Designing an antibody against a FeoA-like domain

This site mixes hydrophobic valine, proline and isoleucine side chains with an exposed histidine and charges of both signs. A binder has to cover the greasy patches without burying the polar groups unpaired. The target is a ferrous iron transporter FeoA-like domain-containing protein from Verrucomicrobiota.

Target sequence: MAVTTFEQPAALVRLDELPVHVCAVVRSIATDDEDTQRLKTLGVCTGRRVEIVRTGDPLILKIFGSRLGLAASLASRVHVEICQPGHCALRENEGA

Starting antibody Fv: VH: DVQLQESGPSLVKPSQTLSLTCSVTGDSISKGAWSWIRKFPGNRLEYMGYVDDFGDYFYNPSLKSRISITRDTSKNQYYLDLNSVTTEDTATYYCANGLLYYWGQGTLVTVSA VL: DIVLTQSPATLSVTPGNSVSLSCRASQSVRIFLHWYQQKSHESPRLLIKFASTRDSGIPSRFSGSGSGTDFTLSINSVETEDFGMYFCQQFQSPPYTFGGGTKLEIK

The predicted pose of the binder on its target:
Amino acid sequence: MAVTTFEQPAALVRLDELPVHVCAVVRSIATDDEDTQRLKTLGVCTGRRVEIVRTGDPLILKIFGSRLGLAASLASRVHVEICQPGHCALRENEGA
Amino acid sequence: DVQLQESGPSLVKPSQTLSLTCSVTGDSISKGAWSWIRKFPGNRLEYMGYVDDFGDYFYNPSLKSRISITRDTSKNQYYLDLNSVTTEDTATYYCANGLLYYWGQGTLVTVSA
Amino acid sequence: DIVLTQSPATLSVTPGNSVSLSCRASQSVRIFLHWYQQKSHESPRLLIKFASTRDSGIPSRFSGSGSGTDFTLSINSVETEDFGMYFCQQFQSPPYTFGGGTKLEIK
């Protein structure tokens, strides 16, 4: 089924620049290195919902309902797309 | 649907502690963050602070030594205490969720001798 | 603290005409700015979140634009129910701050 309008690209924000309590979805992580693999092991991977609890270095994020401390230098390699406030939900771009 | 309702005294004397309650219905305060805001005469709004679901808090530095925000999840309520008030604390006080999407109706508190 | 300056302080408009309200931040707040409407004796009502996204149920005549330091709320074809106060609010960093407001009144 053809769509009559183009969807606008979602704004991407660095994870270390996300304000507290804003929910977002991980969209990209910086290129391959040991720190990128460590982020994935901690559960910070593409498609994952996150929320900032405390900014700074380290920043504290909520992921899977639990808190995770993360160095700001690592967070700066993660780009996120903002989702609905208060509860992150993956946006269905093509059904909208 | 989430509703927030402020309650507490409408008149407080200088040097006393202003204590307000926010009662939340339609959702649990055990999740998310919960805020207090006030509006002074003349339409100036001031963010006062929040408490969140991990027990962390933020207080506006302008109020840091006088303010406390606490919660009682069993009653689905959270609270504002503002110590040592002066007439400059006369304002309408609002409770709201963490990003201020849902607001209570507000309660006017007058500080007067 | 990040200062938000709204202009004009008062805006008189005949229903049916369009208006724009300005909010300027003292430093970049990126897109982390909300717009609220507040009528007499009511609590603030969220209109626009993240500078440009209308909240659910907000009429399409309301729109927001801008990023960084300069933001605009536009109301196309003002209706009588639109009169009241309008505030911008930044949530880039605590303490969150509000603009001084623009009063929209009937001309």

All structures here are predicted, and every outcome is computed from them rather than measured. Antibody residues carry HC (heavy chain) or LC (light chain) and are numbered sequentially along each chain; unprefixed residues belong to the target. The baseline is the best design so far, initially the starting antibody.

Q: What does HC Tyr101Asp + LC Arg30His + LC Lys49Asp + LC Phe91Leu do?

A: Predicted affinity falls. HC Asp101 gives up the tyrosine's packing on Pro85, which LC Asp49 only grazes. LC His30 still meets Glu17 but makes no salt bridge, and LC Leu91 loses the ring's packing on Pro19 and Val22. Gains elsewhere, including a hydrogen bond from HC Asp52 to His21, apparently do not compensate.

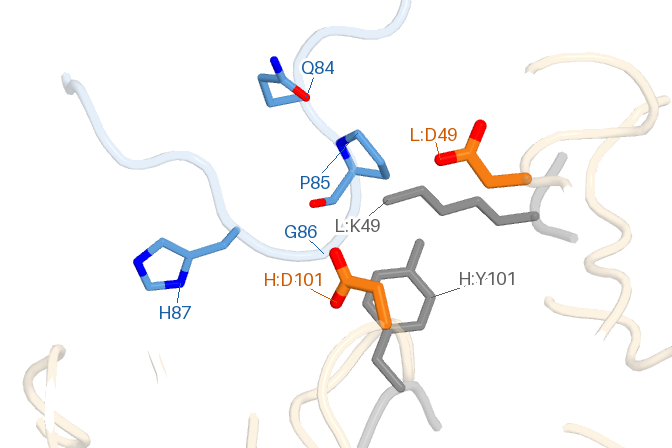
HC Tyr101Asp and LC Lys49Asp near Pro85 and His87, with old side chains gray, new ones orange and target residues blue. The close-ups each come from a single predicted structure, whose polar contacts are dashed; the text counts only contacts that most of the models share.

Q: How does HC Phe54Val + HC Leu99Asn + LC Tyr96Met fare?

A: It ranks far lower. The phenylalanine in the second heavy-chain loop spans Val53, Lys62 and Arg67, whereas valine reaches only Arg67. Polar HC Asn99 abandons His21 and Val22, LC Met96 makes no lasting contact, and the pose shifts. Lost hydrophobic cover is a plausible cause.

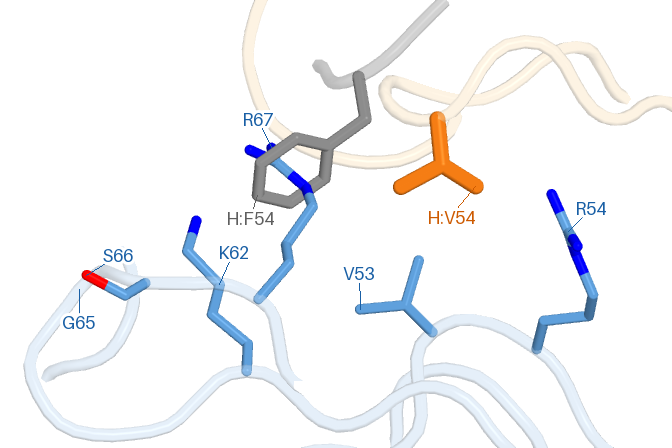
HC Phe54Val beside Val53, Lys62 and Arg67.

Q: What about HC Gly98Arg + LC Ile31Leu + LC Phe32Trp?

A: This is a poorer predicted binder. HC Arg98 packs against His21, and LC Trp32 adds Ile82 to its Val13 and Pro19 contacts, while LC Leu31 loses only a faint touch on Ile82. The contacts do not explain the decline.

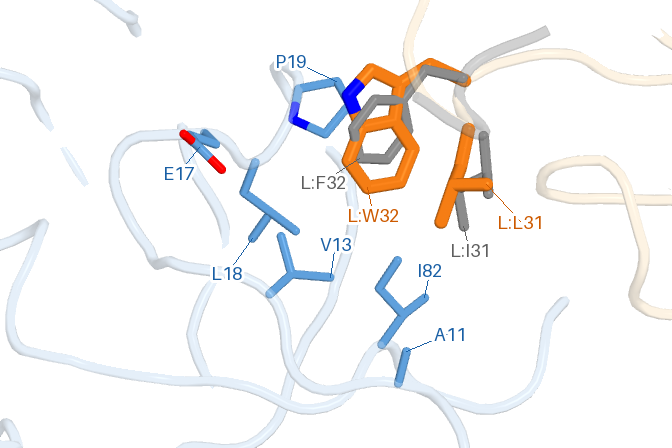
LC Phe32Trp and LC Ile31Leu near Val13, Pro19 and Ile82.

Q: What follows from HC Tyr50Arg + HC Tyr101Glu + LC Phe32Ile?

A: Predicted affinity falls sharply, and no reliable pose emerges. The three rings removed lie against His21, Pro85 and the Val13/Pro19 patch, respectively. Their broad faces may suit these surfaces better than charged or smaller side chains.

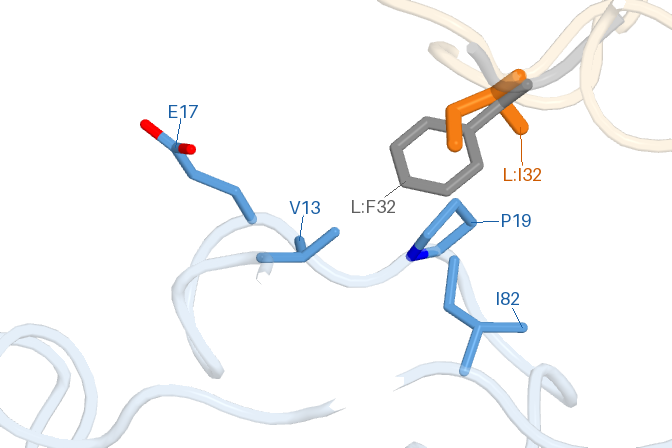
LC Phe32Ile laid onto the baseline pose, near Val13 and Pro19.

Q: How does HC Ser28Leu + LC Ile31Gln + LC Gln92Asn compare?

A: It ranks lower. HC position 28 stays off the target, LC Gln31 brushes Val13 instead of Ile82, and LC Asn92 keeps a light touch on Pro19 but not Glu17. The pose moves, but these marginal contacts offer no clear reason for the result.

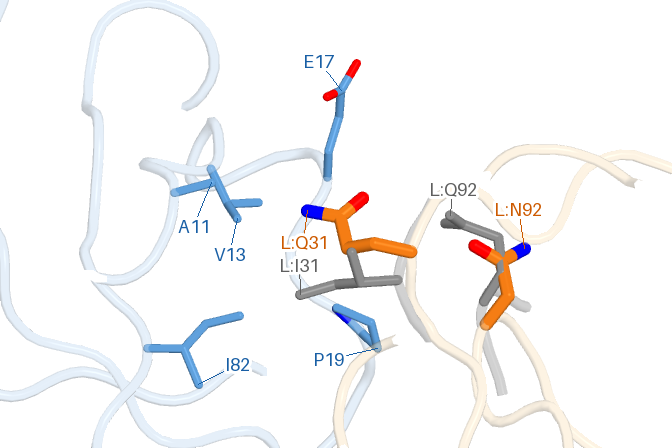
LC Gln92Asn and LC Ile31Gln near Val13, Glu17 and Pro19.

Q: What happens with HC Asp56Asn + HC Gly98Glu + LC Ile31Ser?

A: The calculation strongly disfavors it and finds no dependable pose. HC Asp56 forms salt bridges with Arg54 and Arg67, which a neutral amide cannot do. That loss may matter, though the design also puts a charge near His21 and trims a side chain near Ile82.

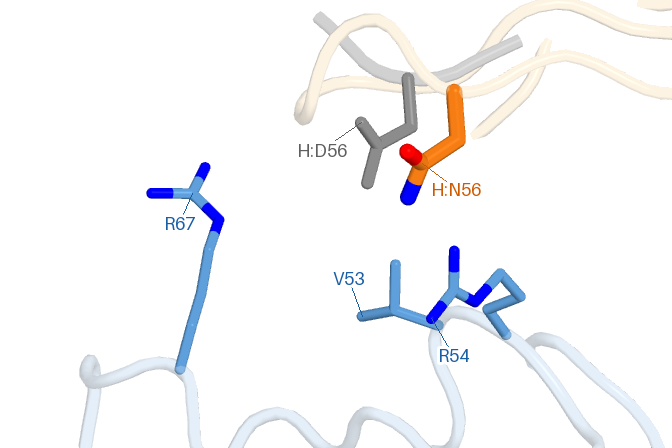
HC Asp56Asn with Val53, Arg54 and Arg67.

Q: And HC Tyr50Arg + HC Phe54Trp + HC Leu99Phe?

A: Predicted affinity is much lower, and the placement is uncertain. Two residues that pack on His21 change together, one becoming charged and the other bulkier, while the ring over Val53 grows. Crowding is possible but unconfirmed.

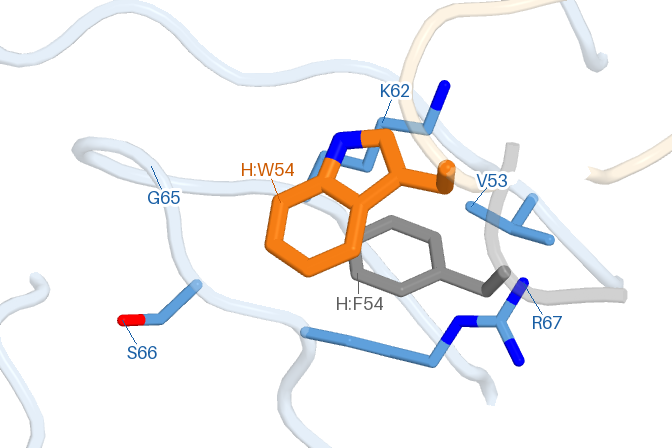
HC Phe54Trp with Val53, Lys62 and Arg67.

Q: Where does HC Phe54Val + HC Tyr101Phe + LC Phe32Ser + LC Phe50Pro rank?

A: It ranks far lower, with no trustworthy pose. The edit near Pro85 is conservative, but the others remove rings from Val53, Val13/Pro19 and Val22/Ile82. Much of the hydrophobic interface probably goes with them.

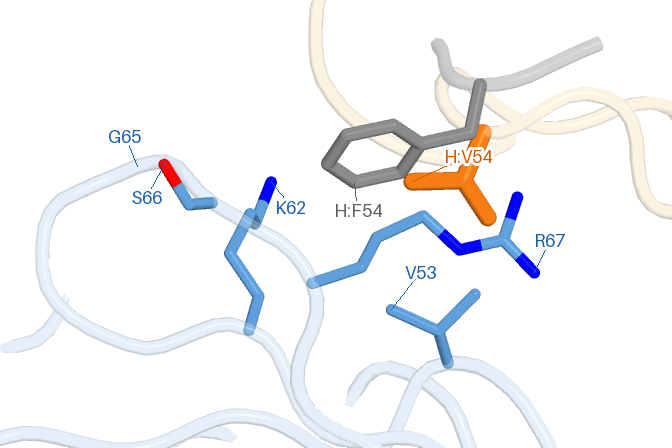
HC Phe54Val laid onto the baseline pose, near Val53, Lys62 and Arg67.

Q: What does LC Lys49Leu + LC Phe50Ile + LC Tyr96Phe do?

A: It is a much poorer predicted binder. LC Leu49, in the framework, gains packing on Pro85. However, LC Ile50 holds only Ile82, where the ring also covers Val22, and LC Phe96 loses faint contacts with Val20 and His21. Uncovering Val22 may contribute.

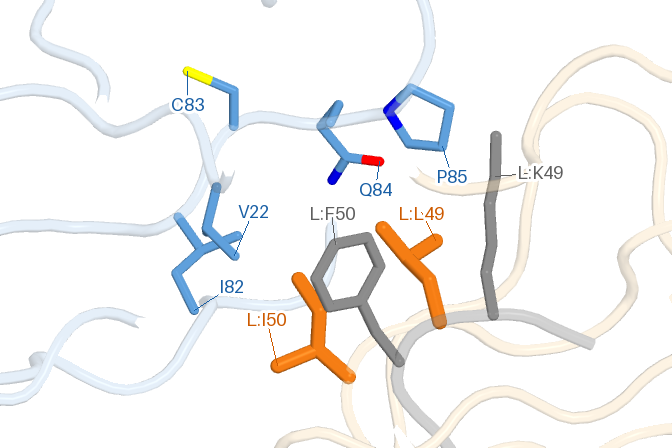
LC Phe50Ile and LC Lys49Leu near Val22, Ile82 and Pro85.

Q: How does HC Gly32His + HC Phe54Met + HC Gly98Ser + HC Tyr101Glu fare?

A: Predicted affinity rises. HC His32 reaches Leu90, where glycine has no steady contact, and HC Ser98 turns a glancing touch on His21 into packing. Meanwhile HC Met54 keeps only Arg67, and HC Glu101 merely skims Pro85. The side chains replacing the glycines may outweigh those losses, although no edit is isolated. All four carry forward into the new baseline.

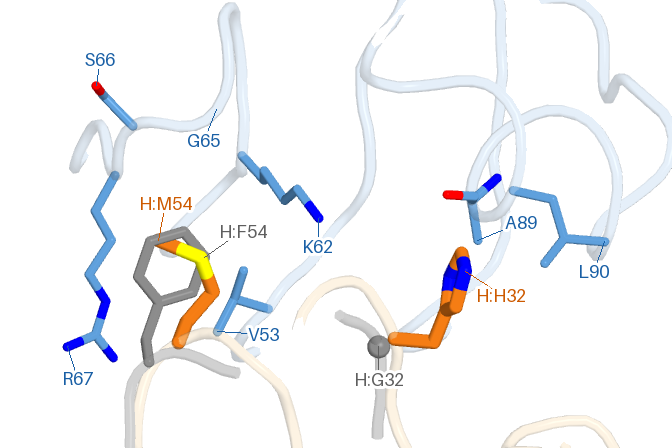
HC Phe54Met and HC Gly32His with Val53, Arg67 and Leu90.

Q: What comes of HC Lys31Arg + HC Asp52Ser + HC Asp53Gly + LC Tyr96Phe?

A: The design ranks far lower and has no reliable pose. HC Asp53 supplies a salt bridge to Lys62, while the other three replaced residues touch the target only lightly. Glycine offers the lysine no side-chain partner and may also loosen the loop.

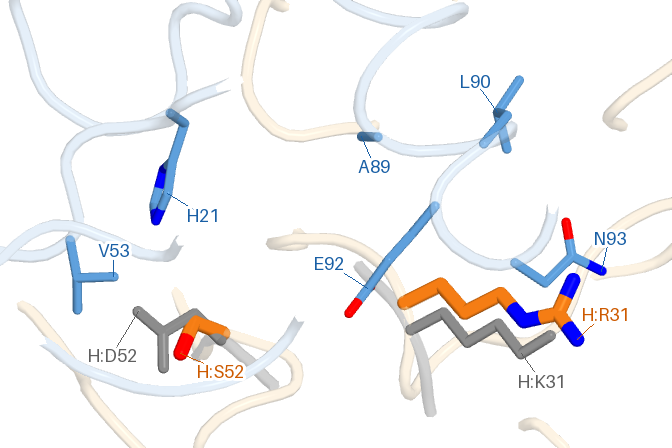
HC Lys31Arg and HC Asp52Ser laid onto the baseline pose, near His21, Val53 and Glu92.

Q: What about HC Leu99Tyr + LC Ile31Leu + LC Phe50Gln?

A: Predicted affinity is lower. HC Tyr99 trades leucine's packing on His21 and Val22 for a slight contact with Cys83. LC Gln50 keeps Ile82 but loses Val22, and LC Leu31 sits clear of the target. The pose shifts and HC Ser98 leaves His21, suggesting a poorer fit around this loop.

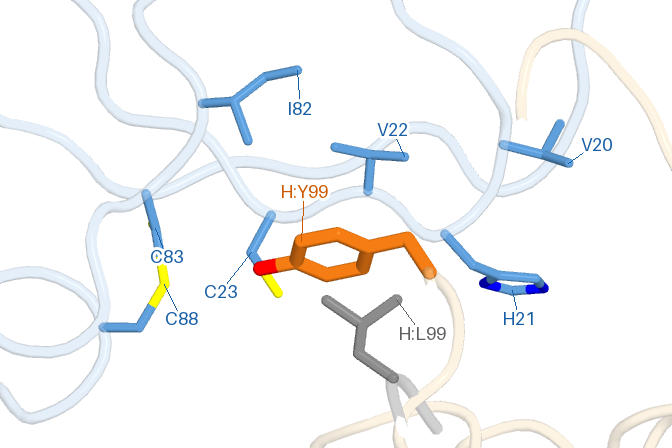
HC Leu99Tyr near His21, Val22 and Cys83.

Q: How does HC Ser98Gln + HC Leu99Tyr + LC Lys49Gln compare?

A: It is disfavored by the calculation. HC Gln98 adds hydrogen bonds to Glu51 and the His21 backbone. HC Tyr99 keeps Val22 and bonds to the Cys23 backbone but loses His21, while LC Gln49 stays peripheral. The pose shifts again, so tyrosine may fit less well than leucine despite the extra bonds.

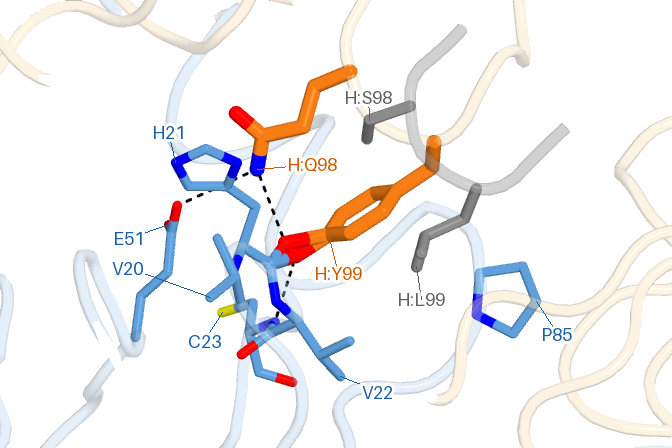
HC Leu99Tyr and HC Ser98Gln with His21, Val22, Cys23 and Glu51.

Q: What happens with HC Asp56Asn + LC Arg30Ala + LC Phe91Val?

A: Predicted affinity falls steeply. The salt bridges to Arg54, Arg67 and Glu17 all disappear, and LC Val91 no longer packs on Val22. In the shifted pose, HC Leu99 also leaves His21. Charge pairing and packing suffer together, so either could be responsible.

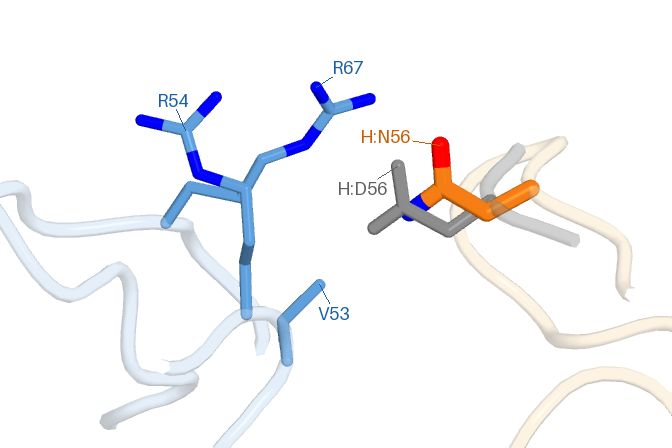
HC Asp56Asn near Val53, Arg54 and Arg67.

Q: And HC Asp27Gly + HC Asp52Asn + HC Asp56Gln + LC Phe32Tyr?

A: This is a far poorer predicted binder, and its pose is unresolved. Of the three acids removed, only HC Asp56 forms salt bridges, and the tyrosine adds a hydroxyl to the ring covering Val13, Pro19 and Ile82. Every design that neutralizes HC Asp56 ranks far lower, which suggests that the arginines need its charge.

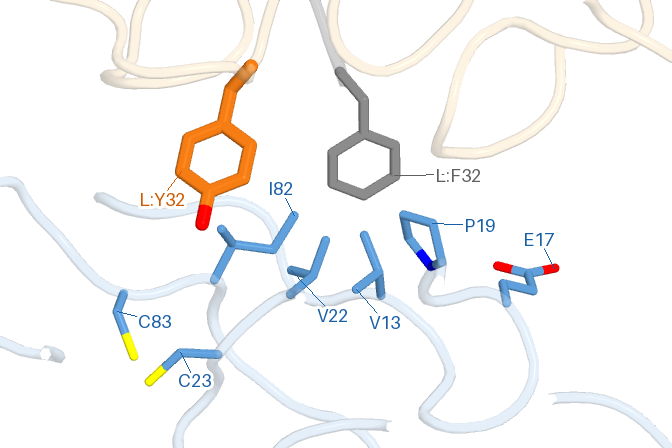
LC Phe32Tyr with Val13, Pro19 and Ile82.

Q: Where does HC Asp27Gly + HC Asp53Gly + LC Arg30Tyr + LC Tyr96Leu rank?

A: It ranks much lower, with no dependable placement. HC Asp27 is off the interface and LC Tyr96 only grazes Val20. Likelier causes are the lost charged partners of Lys62 and Glu17, or the added loop flexibility.

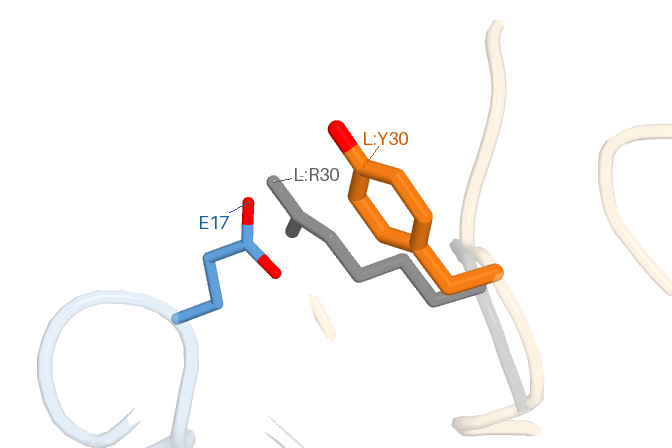
LC Arg30Tyr laid onto the baseline pose, beside Glu17.

Q: What does HC Asp27Thr + HC Tyr50Asp + HC Leu99Val + LC Arg30Lys do?

A: Predicted affinity falls. HC Thr27 gains Glu94, but HC Asp50 scarcely reaches His21, and the shorter HC Val99 keeps His21 while losing Val22. LC Lys30 meets Glu17 without a salt bridge, and the pose shifts. Thinner packing on His21 and Val22 is a plausible explanation.

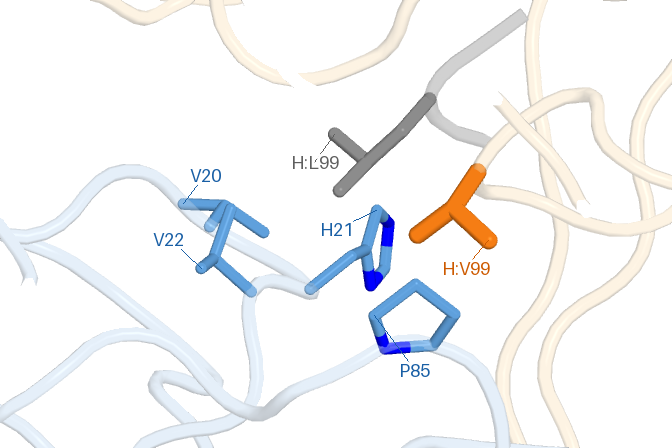
HC Leu99Val near His21 and Val22.

Q: How does HC Asp53Ser + HC Met54Phe + HC Glu101Tyr fare?

A: It ranks higher. The restored HC Phe54 covers Val53, Lys62, Gly65, Ser66 and Arg67, where methionine meets only Arg67. HC Ser53 replaces the salt bridge to Lys62 with a hydrogen bond, and the HC Lys31 backbone adds another. HC Tyr101 makes no steady contact, and LC Arg30 swaps its Glu17 salt bridge for a bond to that residue's backbone. The ring's wider coverage probably helps, though it is not tested alone. All three edits are kept.

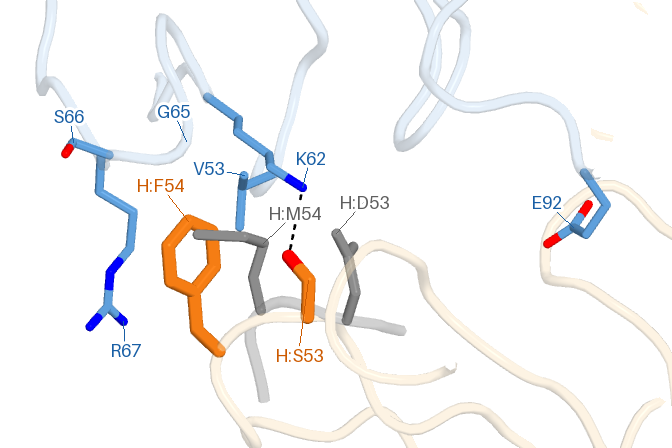
HC Met54Phe and HC Asp53Ser with Val53, Lys62, Gly65, Ser66 and Arg67.

This design is the best overall. It differs from the start by HC Gly32His + HC Asp53Ser + HC Gly98Ser, ranks above it, and has a confidently predicted interface.

Final antibody Fv: VH: DVQLQESGPSLVKPSQTLSLTCSVTGDSISKHAWSWIRKFPGNRLEYMGYVDSFGDYFYNPSLKSRISITRDTSKNQYYLDLNSVTTEDTATYYCANSLLYYWGQGTLVTVSA VL: DIVLTQSPATLSVTPGNSVSLSCRASQSVRIFLHWYQQKSHESPRLLIKFASTRDSGIPSRFSGSGSGTDFTLSINSVETEDFGMYFCQQFQSPPYTFGGGTKLEIK

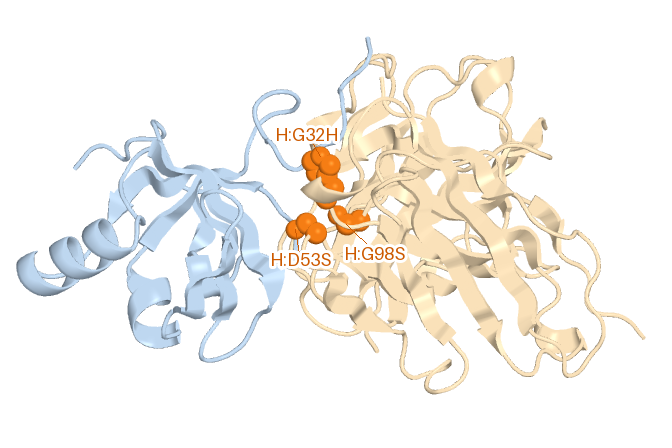
The final complex, with the target pale blue, the binder pale orange and side chains that differ from the start as orange spheres.

The predictions favor close packing on His21 and Val22, with HC Ala33, HC Tyr50 and HC Ser98 against the histidine and HC Leu99 across both. They favor phenylalanine at LC 32, LC 50 and LC 91 to cover Pro19, Val22 and Ile82, and at HC 54 to span Val53 through Arg67. HC His32 extends the interface to Leu90 with packing and a backbone hydrogen bond.

Among the polar contacts, the predictions favor an acid at HC 56 facing Arg67, a hydrogen-bonding partner for Lys62 at HC 53, and arginine at LC 30 beside Glu17. The latter two need not form salt bridges. Disfavored designs tend to shrink the light-chain rings, replace HC Tyr50 or HC Leu99, neutralize HC Asp56, or put glycine at HC 53. Because the edits come in groups, these preferences remain inferences.